The target was a cyclophilin-like domain-containing protein from Thalassospira marina.

Target sequence: MGATVMKVSLLFDDDSVQFALPDNPTARDLLALVPFDVHITDFGQREAIGFLPRPLAVSGPLTKDLSIGDLAYFPKGPYLSVFHNDQRPIIPTSGAIIVGRAICGLKNLAFYDGVSATMMPAVISPKQPSNHRPFAEAV

Starting nanobody, numbered sequentially along the chain: EVQLVESGGGLVQAGGSLRLSCVASGIISPNSIIAWYRQPPGNERDWVATILRSVTAYADSVKGRFTVSRDNAKNTLYLQMNSLEPEDTATYYCWDQVGEIWGQGTLVTVSS

A model of the two together, with the target as the first chain:
Amino acid sequence: MGATVMKVSLLFDDDSVQFALPDNPTARDLLALVPFDVHITDFGQREAIGFLPRPLAVSGPLTKDLSIGDLAYFPKGPYLSVFHNDQRPIIPTSGAIIVGRAICGLKNLAFYDGVSATMMPAVISPKQPSNHRPFAEAV
Amino acid sequence: EVQLVESGGGLVQAGGSLRLSCVASGIISPNSIIAWYRQPPGNERDWVATILRSVTAYADSVKGRFTVSRDNAKNTLYLQMNSLEPEDTATYYCWDQVGEIWGQGTLVTVSS
């Protein structure tokens, strides 16, 4: 009996970005919230920002150690952010909670600003053993 | 180097309206996320509303009653509050994401 990997997909037009969700309370709250519509706004040509229909529970670890492909929740704002370009100069000092890691389609975000998308639950896959570093290179 | 100053708070009867202003003393990035929070007496700060460019988001408790807007030429964020209820009583703060700064707050008291 294997562990199940939680996933969500961000869908727009013919494109999508798929994320694997870590097992933390904030990521579980995101999964409980889907499906929802989100307006994708580009920030600095390095991250896509979207607002949630409500704030998420803040119980995961806060970190400033964010990389390309991370789906990050910033409790102040509040907002979700996906870094799709590693030229981000400054991470907010309060940090973020990593609620996902892009596993495919990340490059699609470079072409969208001001568009509506839908965050959807995705097909559940068996959970792979993980550590805190392997997702840095997923896309 | 940027300071935020809220104003427009005061005493208002239930069902009434107020418009809060948050004026910046320096340059605020036009792409910064700007938000309103409120702190009811004896409680923690609660999120109220957020704006990024023209996109807005609202807490469920204020949807349909409150409207956030931004006038970049005046470096000012507004919160229009309609149909006020006693539960809206709080000190209201604005917050700038890029600068990571809070204003000093403006008190709103809603009486029945």
């Amino acid at each position: 009996m294997g562990a199940t990997v939680m996933k969500v997909s961000l869908l727009f037009d013919d494109d999508s970005v798929q994320f694997a969700l870590p097992d933390n309370p904030t990521a579980r709250d995101l999964l409980a919230l889907v499906p929802f519509d989100v307006h994708i706004t580009d920030f600095g040509q390095r991250e896509a920002i979207g607002f949630l229909p409500r704030p998420l529970a803040v119980s995961g670890p806060l970190t400033k150690d964010l990389s390309i492909g991370d789906l990050a929740y910033f409790p102040k704002g509040p907002y979700l952010s996906v870094f799709h370009n590693d030229q981000r100069p400054i991470i907010p000092t309060s940090g973020a909670i990593i609620v996902g890691r892009a596993i495919c389609g990340l490059k699609n975000l470079a072409f969208y600003d001001g568009v509506s998308a839908t965050m959807m639950p995705a097909v559940i896959s068996p959970k792979q053993p993980s550590n805190h570093r392997p997702f840095a290179e997923a896309v | 180097e940027v300071q935020l100053v809220e104003s427009g708070g005061g005493l208002v009867q239930a069902g009434g309206s107020l418009r809060l202003s948050c004026v910046a003393s320096g340059i605020i990035s036009p792409n910064s996320i700007i938000a309103w929070y409120r702190q009811p007496p004896g409680n923690e700060r609660d999120w109220v509303a957020t704006i990024l460019r023209s996109v807005t988001a609202y807490a469920d408790s204020v949807k349909g009653r409150f409207t956030v807007s931004r006038d970049n030429a005046k470096n000012t964020l507004y919160l229009q509050m309609n149909s006020l209820e006693p539960e809206d009583t709080a000190t209201y703060y604005c917050w700038d994401q890029v600068g990571e700064i809070w204003g000093q707050g403006t008190l709103v008291t809603v009486s029945s």

All structures and binding changes described here came from computational prediction, not from measurement.

## Variant 1: I33V, I51S and R53F

The starting nanobody served as the first template. Its I33, in CDR1, lay against target I49, F51 and Y79. In CDR2, I51 grazed target F51, while R53 touched target T41, hydrogen-bonded to the D42 backbone and formed a salt bridge with D113. With I33V, I51S and R53F together, predicted affinity was far lower. No reliable bound structure emerged, and the loss could not be assigned to any one mutation.

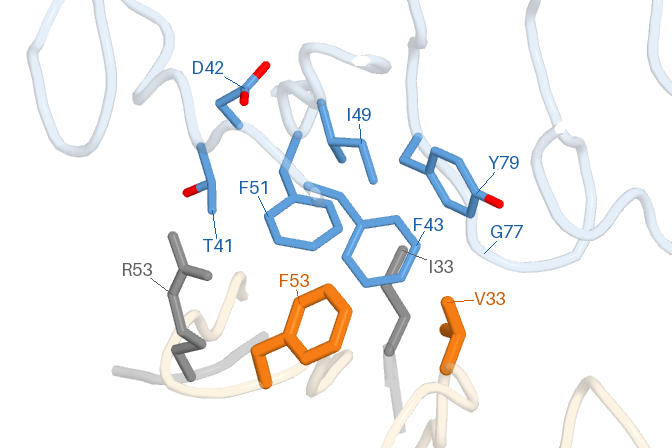
I33V and R53F near target T41, D42, F43, I49, F51 and Y79, with old side chains gray, new ones orange and target residues blue. In every panel, a dashed line is a polar contact in that particular model; the description keeps to bonds found in a majority of the models.

## Variant 2: E100T

E100T changed a CDR3 glutamate that rested on target P92 and T93 and hydrogen-bonded to the backbone and side chain of T93. Computed binding went down. Threonine still touched T93 but lost the hydrogen bonds and the P92 contact, probably because it was too short to reach as glutamate had.

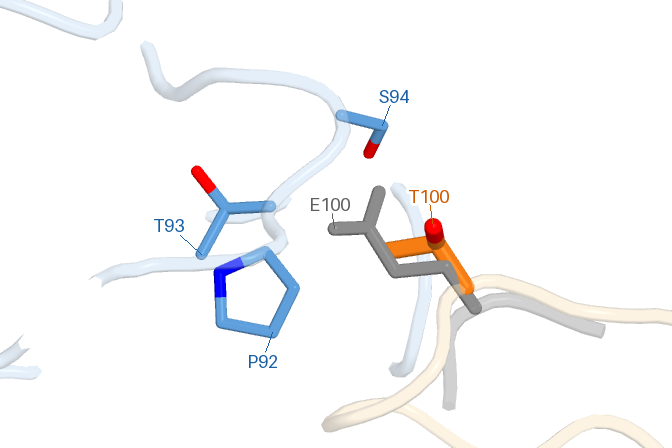
E100T beside target P92, T93 and S94.

## Variant 3: T50D, Q97Y and E100D

T50D replaced a CDR2 threonine that sat against target F51 and G77 and hydrogen-bonded to the G77 backbone. In CDR3, Q97Y replaced a glutamine that touched and hydrogen-bonded to target Y79, and E100D shortened the side chain bonded to T93. The set was predicted to be strongly deleterious, and the model could not place the nanobody with confidence. Burying a charge beside F51 or crowding Y79 may have been responsible, but neither was tested alone.

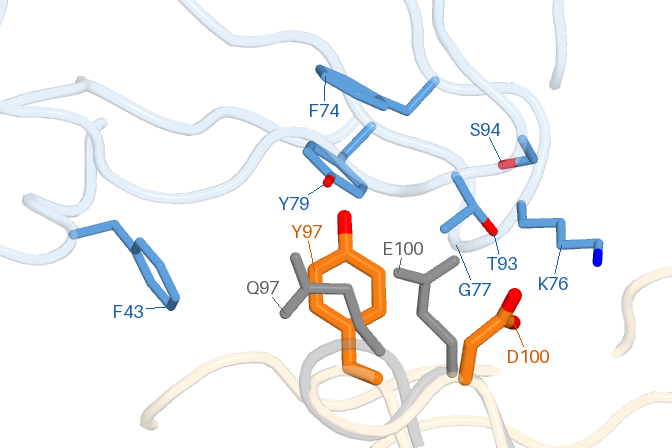
Q97Y and E100D, overlaid on the template's pose, near target K76, Y79 and T93.

## Variant 4: R53H

R53H altered only the CDR2 arginine that reached target T41, D42 and D113. It was predicted to diminish binding sharply and left no dependable pose. Histidine, shorter and mostly uncharged, presumably gave up arginine's polar contacts without supplying enough packing in return.

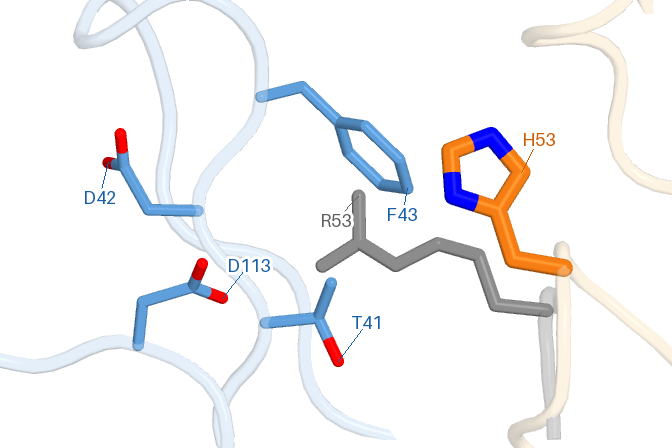
R53H near target T41, D42, F43 and D113.

## Variant 5: A35V, L52D and Y58R

The nanobody's L52, in CDR2, nestled against target T41, I49 and F51. A35 in CDR1 only brushed target G77, and Y58 in CDR2 only brushed P53. Combining A35V, L52D and Y58R sent computed binding steeply down, with no trustworthy complex to inspect. L52D was the likeliest cause, since it put a charge on a largely nonpolar patch, though this variant could not separate the mutations.

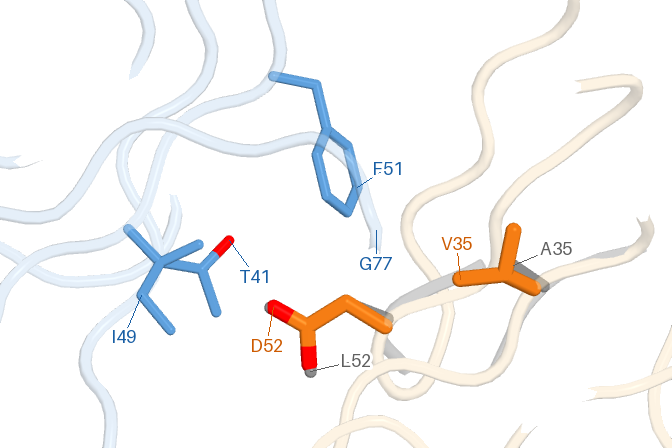
L52D and A35V, overlaid on the template's pose, with target T41, I49, F51 and G77.

## Variant 6: L52D

L52D was next made alone, removing the leucine that covered target T41, I49 and F51. Predicted affinity was again much lower and the binding mode uncertain, so this mutation sufficed for a large loss. Aspartate probably sacrificed hydrophobic contact and would also have had to shed water where no positive partner could compensate.

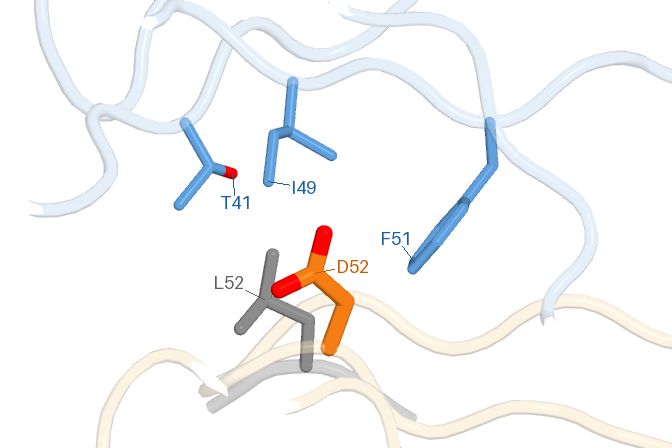
L52D, overlaid on the template's pose, facing target T41, I49 and F51.

## Variant 7: A57S

A57S added a hydroxyl to a CDR2 alanine that leaned on target F51. The mutation was predicted to boost binding greatly, and the variant became the template. Serine touched the same ring and showed no new hydrogen bond to the target, so the contacts did not explain the gain.

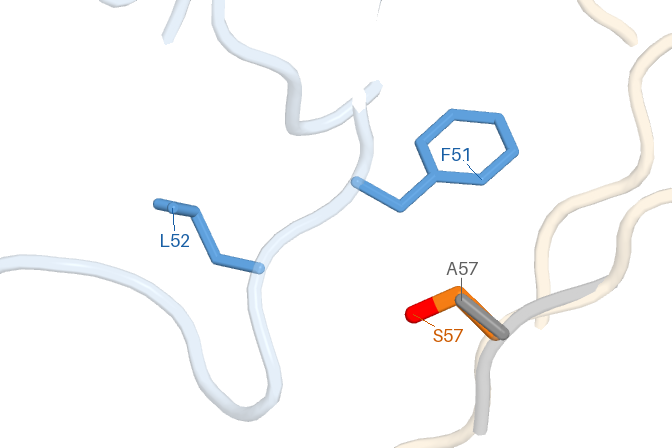
A57S next to target F51 and L52.

## Variant 8: S29I, Q97D and E100D

S29I changed a CDR1 residue with no lasting hold on the target. Q97D and E100D changed the CDR3 residues that hydrogen-bonded to target Y79 and T93, respectively, the latter also touching P92. Computed binding went up, and all three mutations passed into the template.

D97 kept the hydrogen bond to Y79 and packed against Y79 and P92. D100 traded the T93 bonds for a salt bridge with target K76, while I29 made no consistent contact. Elsewhere, the nanobody's I33 and L52 reached target F43, its Y37 moved a hydrogen bond from the G77 backbone to that of K76, and its W102 lost contact with K76. The new charge pair and the coverage of F43 plausibly helped, although no mutation could be credited individually.

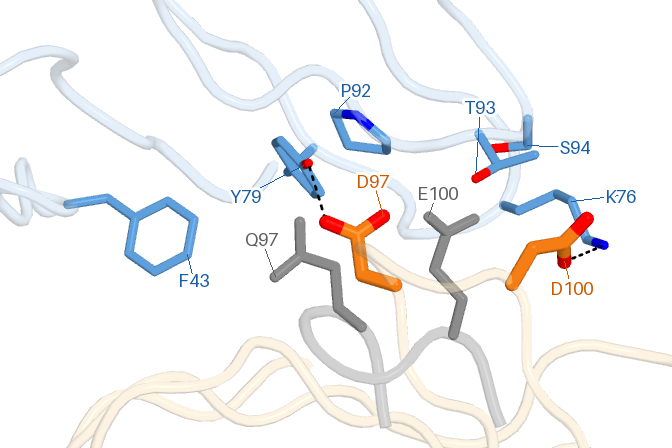
E100D and Q97D among target K76, Y79, P92 and T93.

## Variant 9: L52V, D97N and D100N

L52V shortened the CDR2 leucine spanning target T41, F43, I49 and F51. D97N and D100N neutralized the CDR3 aspartates, the first lying against target Y79 and P92 and the second paired with K76. Together they were predicted to be highly deleterious.

Valine retained I49 and F51 but no longer reached T41 or F43. N97 still hydrogen-bonded to Y79 and touched P92, but lost its packing against Y79. N100 touched T93 and held K76 through a hydrogen bond in place of the salt bridge. Reduced nonpolar coverage and the missing charge pair could both have contributed.

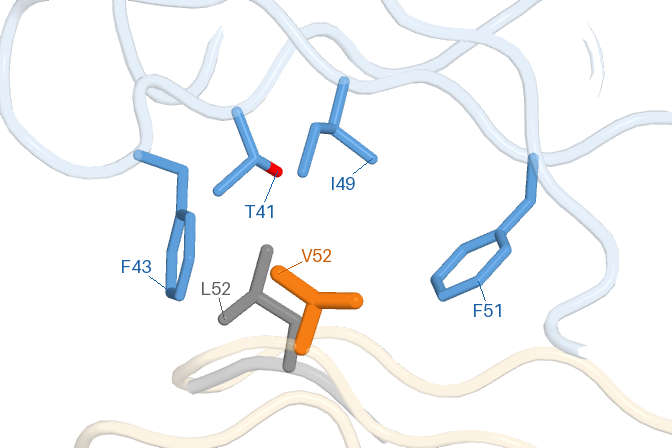
L52V facing target T41, F43, I49 and F51.

## Variant 10: T56D, D97T and D100N

T56D placed an acid at a CDR2 position that just skimmed target F51. It came with D97T and D100N, at the residues holding target Y79, P92 and K76. Predicted affinity was far lower, and no convincing pose was found. As in variant 9, both CDR3 charges were gone, which hinted at their value, but the accompanying mutations left this unproven.

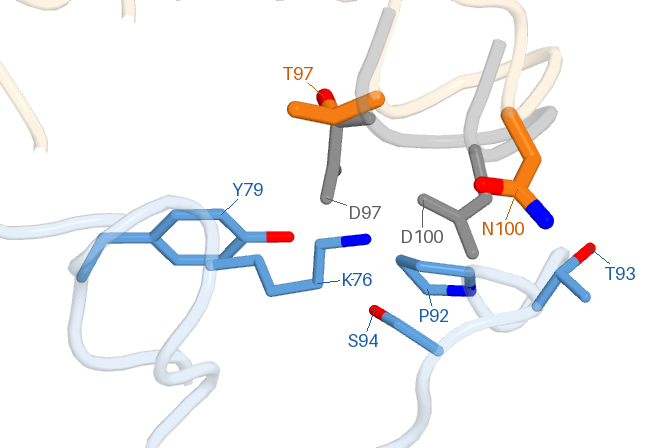
D97T and D100N, overlaid on the template's pose, near target K76, Y79, P92 and T93.

## Variant 11: N31D, R53D and D97Y

N31D changed a CDR1 residue in marginal contact with target F43. R53D reversed the charge that engaged target D42 and D113, and D97Y put a large ring at the position bonded to Y79. Computed binding dropped heavily, and the model settled on no reliable arrangement. Repulsion between the nanobody's D53 and the target's acids was one possible reason, and crowding at position 97 was another.

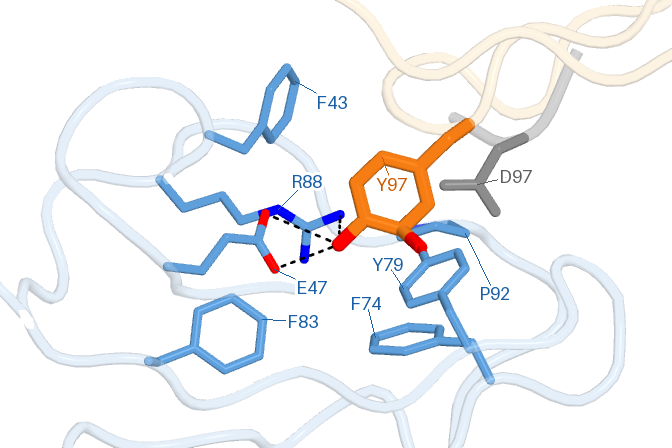
D97Y near target F43, Y79 and P92.

## Variant 12: S57I

S57I replaced the CDR2 serine resting on target F51 with a bulkier, branched residue. Predicted affinity turned out much lower. Isoleucine kept F51 and even added a contact with the target's L52, so more contact did not mean a better modelled fit. The site seemed to suit a small polar side chain, since serine outperformed both alanine and isoleucine.

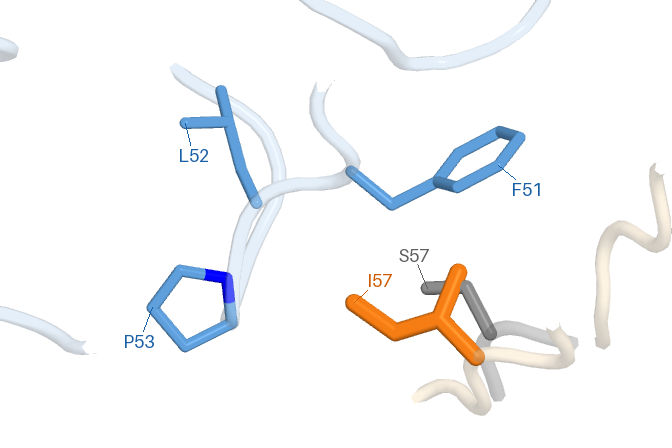
S57I beside target F51, L52 and P53.

## Variant 13: T56S, S57P and W95S

T56S and S57P changed CDR2 neighbors, the first at the fringe of target F51 and the second against it. W95S removed a CDR3 tryptophan that lay on target K76 and G77. The combination was predicted to diminish binding severely.

S56 had no persistent contact, P57 still touched F51, and S95 hydrogen-bonded to K76. The nanobody's W102 regained K76, but its T50 lost packing against G77. A small polar residue probably could not replace tryptophan's broad surface, though proline may also have strained CDR2.

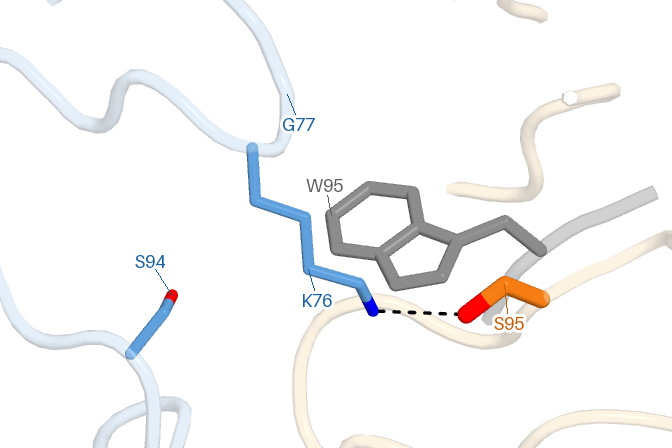
W95S near target K76, G77 and S94.

## Variant 14: P30R, R53Y and V98L

P30R changed a CDR1 residue with no regular target contact, and R53Y replaced the arginine bonded to target D42 and D113. V98L enlarged a CDR3 valine that touched target I90 and shared a backbone hydrogen bond with T93. The set was predicted to be beneficial and was carried into the template.

R30 found no stable partner. Y53 gave up arginine's polar bonds and lay against T41 and F43, showing that the D113 salt bridge was dispensable in this setting. L98 kept valine's contacts, and its backbone also hydrogen-bonded to the T93 side chain. Either may have helped, but neither was isolated. Aromatic character alone was no guarantee at position 53, given the losses with histidine and with the phenylalanine-containing variant on the starting template.

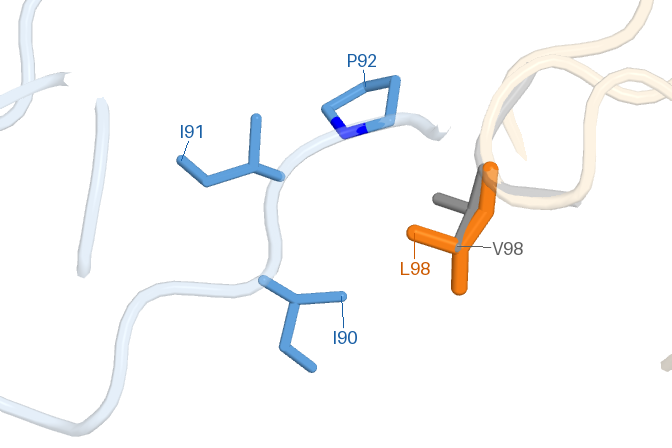
V98L beside target I90, I91 and P92.

## Variant 15: G99N

G99N added a side chain to a CDR3 glycine that lightly touched target T93. It was predicted to be essentially neutral and was not kept. Asparagine made the same faint contact, suggesting that the position had room but offered it no useful partner.

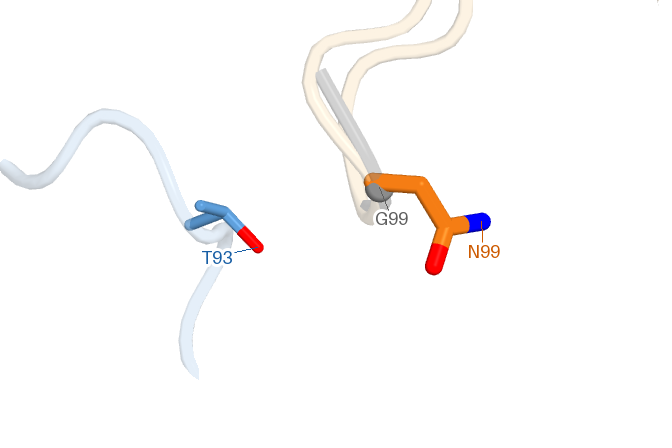
G99N next to target T93.

## What the predictions favored

The best design was variant 14, which carried S29I, P30R, R53Y, A57S, Q97D, V98L and E100D. Its interface was modelled with confidence, and its predicted affinity was far higher than that of the starting nanobody.

Best design: EVQLVESGGGLVQAGGSLRLSCVASGIIIRNSIIAWYRQPPGNERDWVATILYSVTSYADSVKGRFTVSRDNAKNTLYLQMNSLEPEDTATYYCWDDLGDIWGQGTLVTVSS

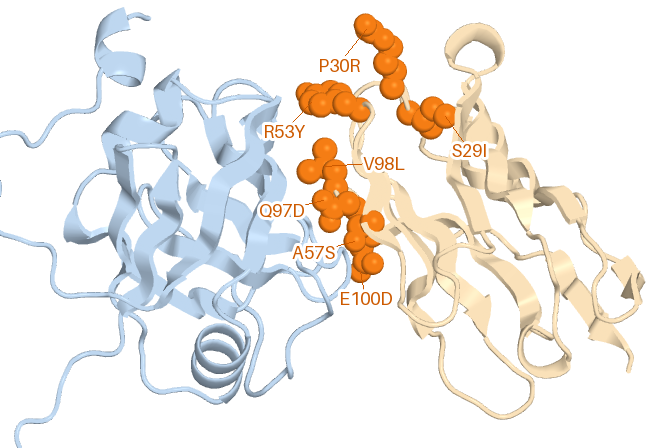
The complete final complex, with the target pale blue, the nanobody pale orange and side chains that differ from the start as orange spheres.

The predictions favored nonpolar coverage of target T41, F43, I49 and F51. The nanobody's L52 spanned this patch, flanked by I33, Y53 and V55, while a small serine at position 57 suited the spot beside F51. The target loop containing K76 and G77 was held by the tryptophans W47, W95 and W102 and by hydrogen bonds from Y37, W47 and T50 to its backbone. Of these, only T50 and W95 were varied, and never alone.

In CDR3, the favored combination had aspartate at 97 to hydrogen-bond to target Y79, leucine at 98 against I90, and aspartate at 100 to pair with K76, although these preferences rested on grouped mutations. The clearest things to avoid, each predicted to be deleterious on its own, were aspartate at 52, histidine at 53, isoleucine at 57 and threonine at 100. With less certainty, the predictions also argued against shrinking L52 or W95, placing an acid at 50 or 53, putting a large ring at 97, or removing both CDR3 charges.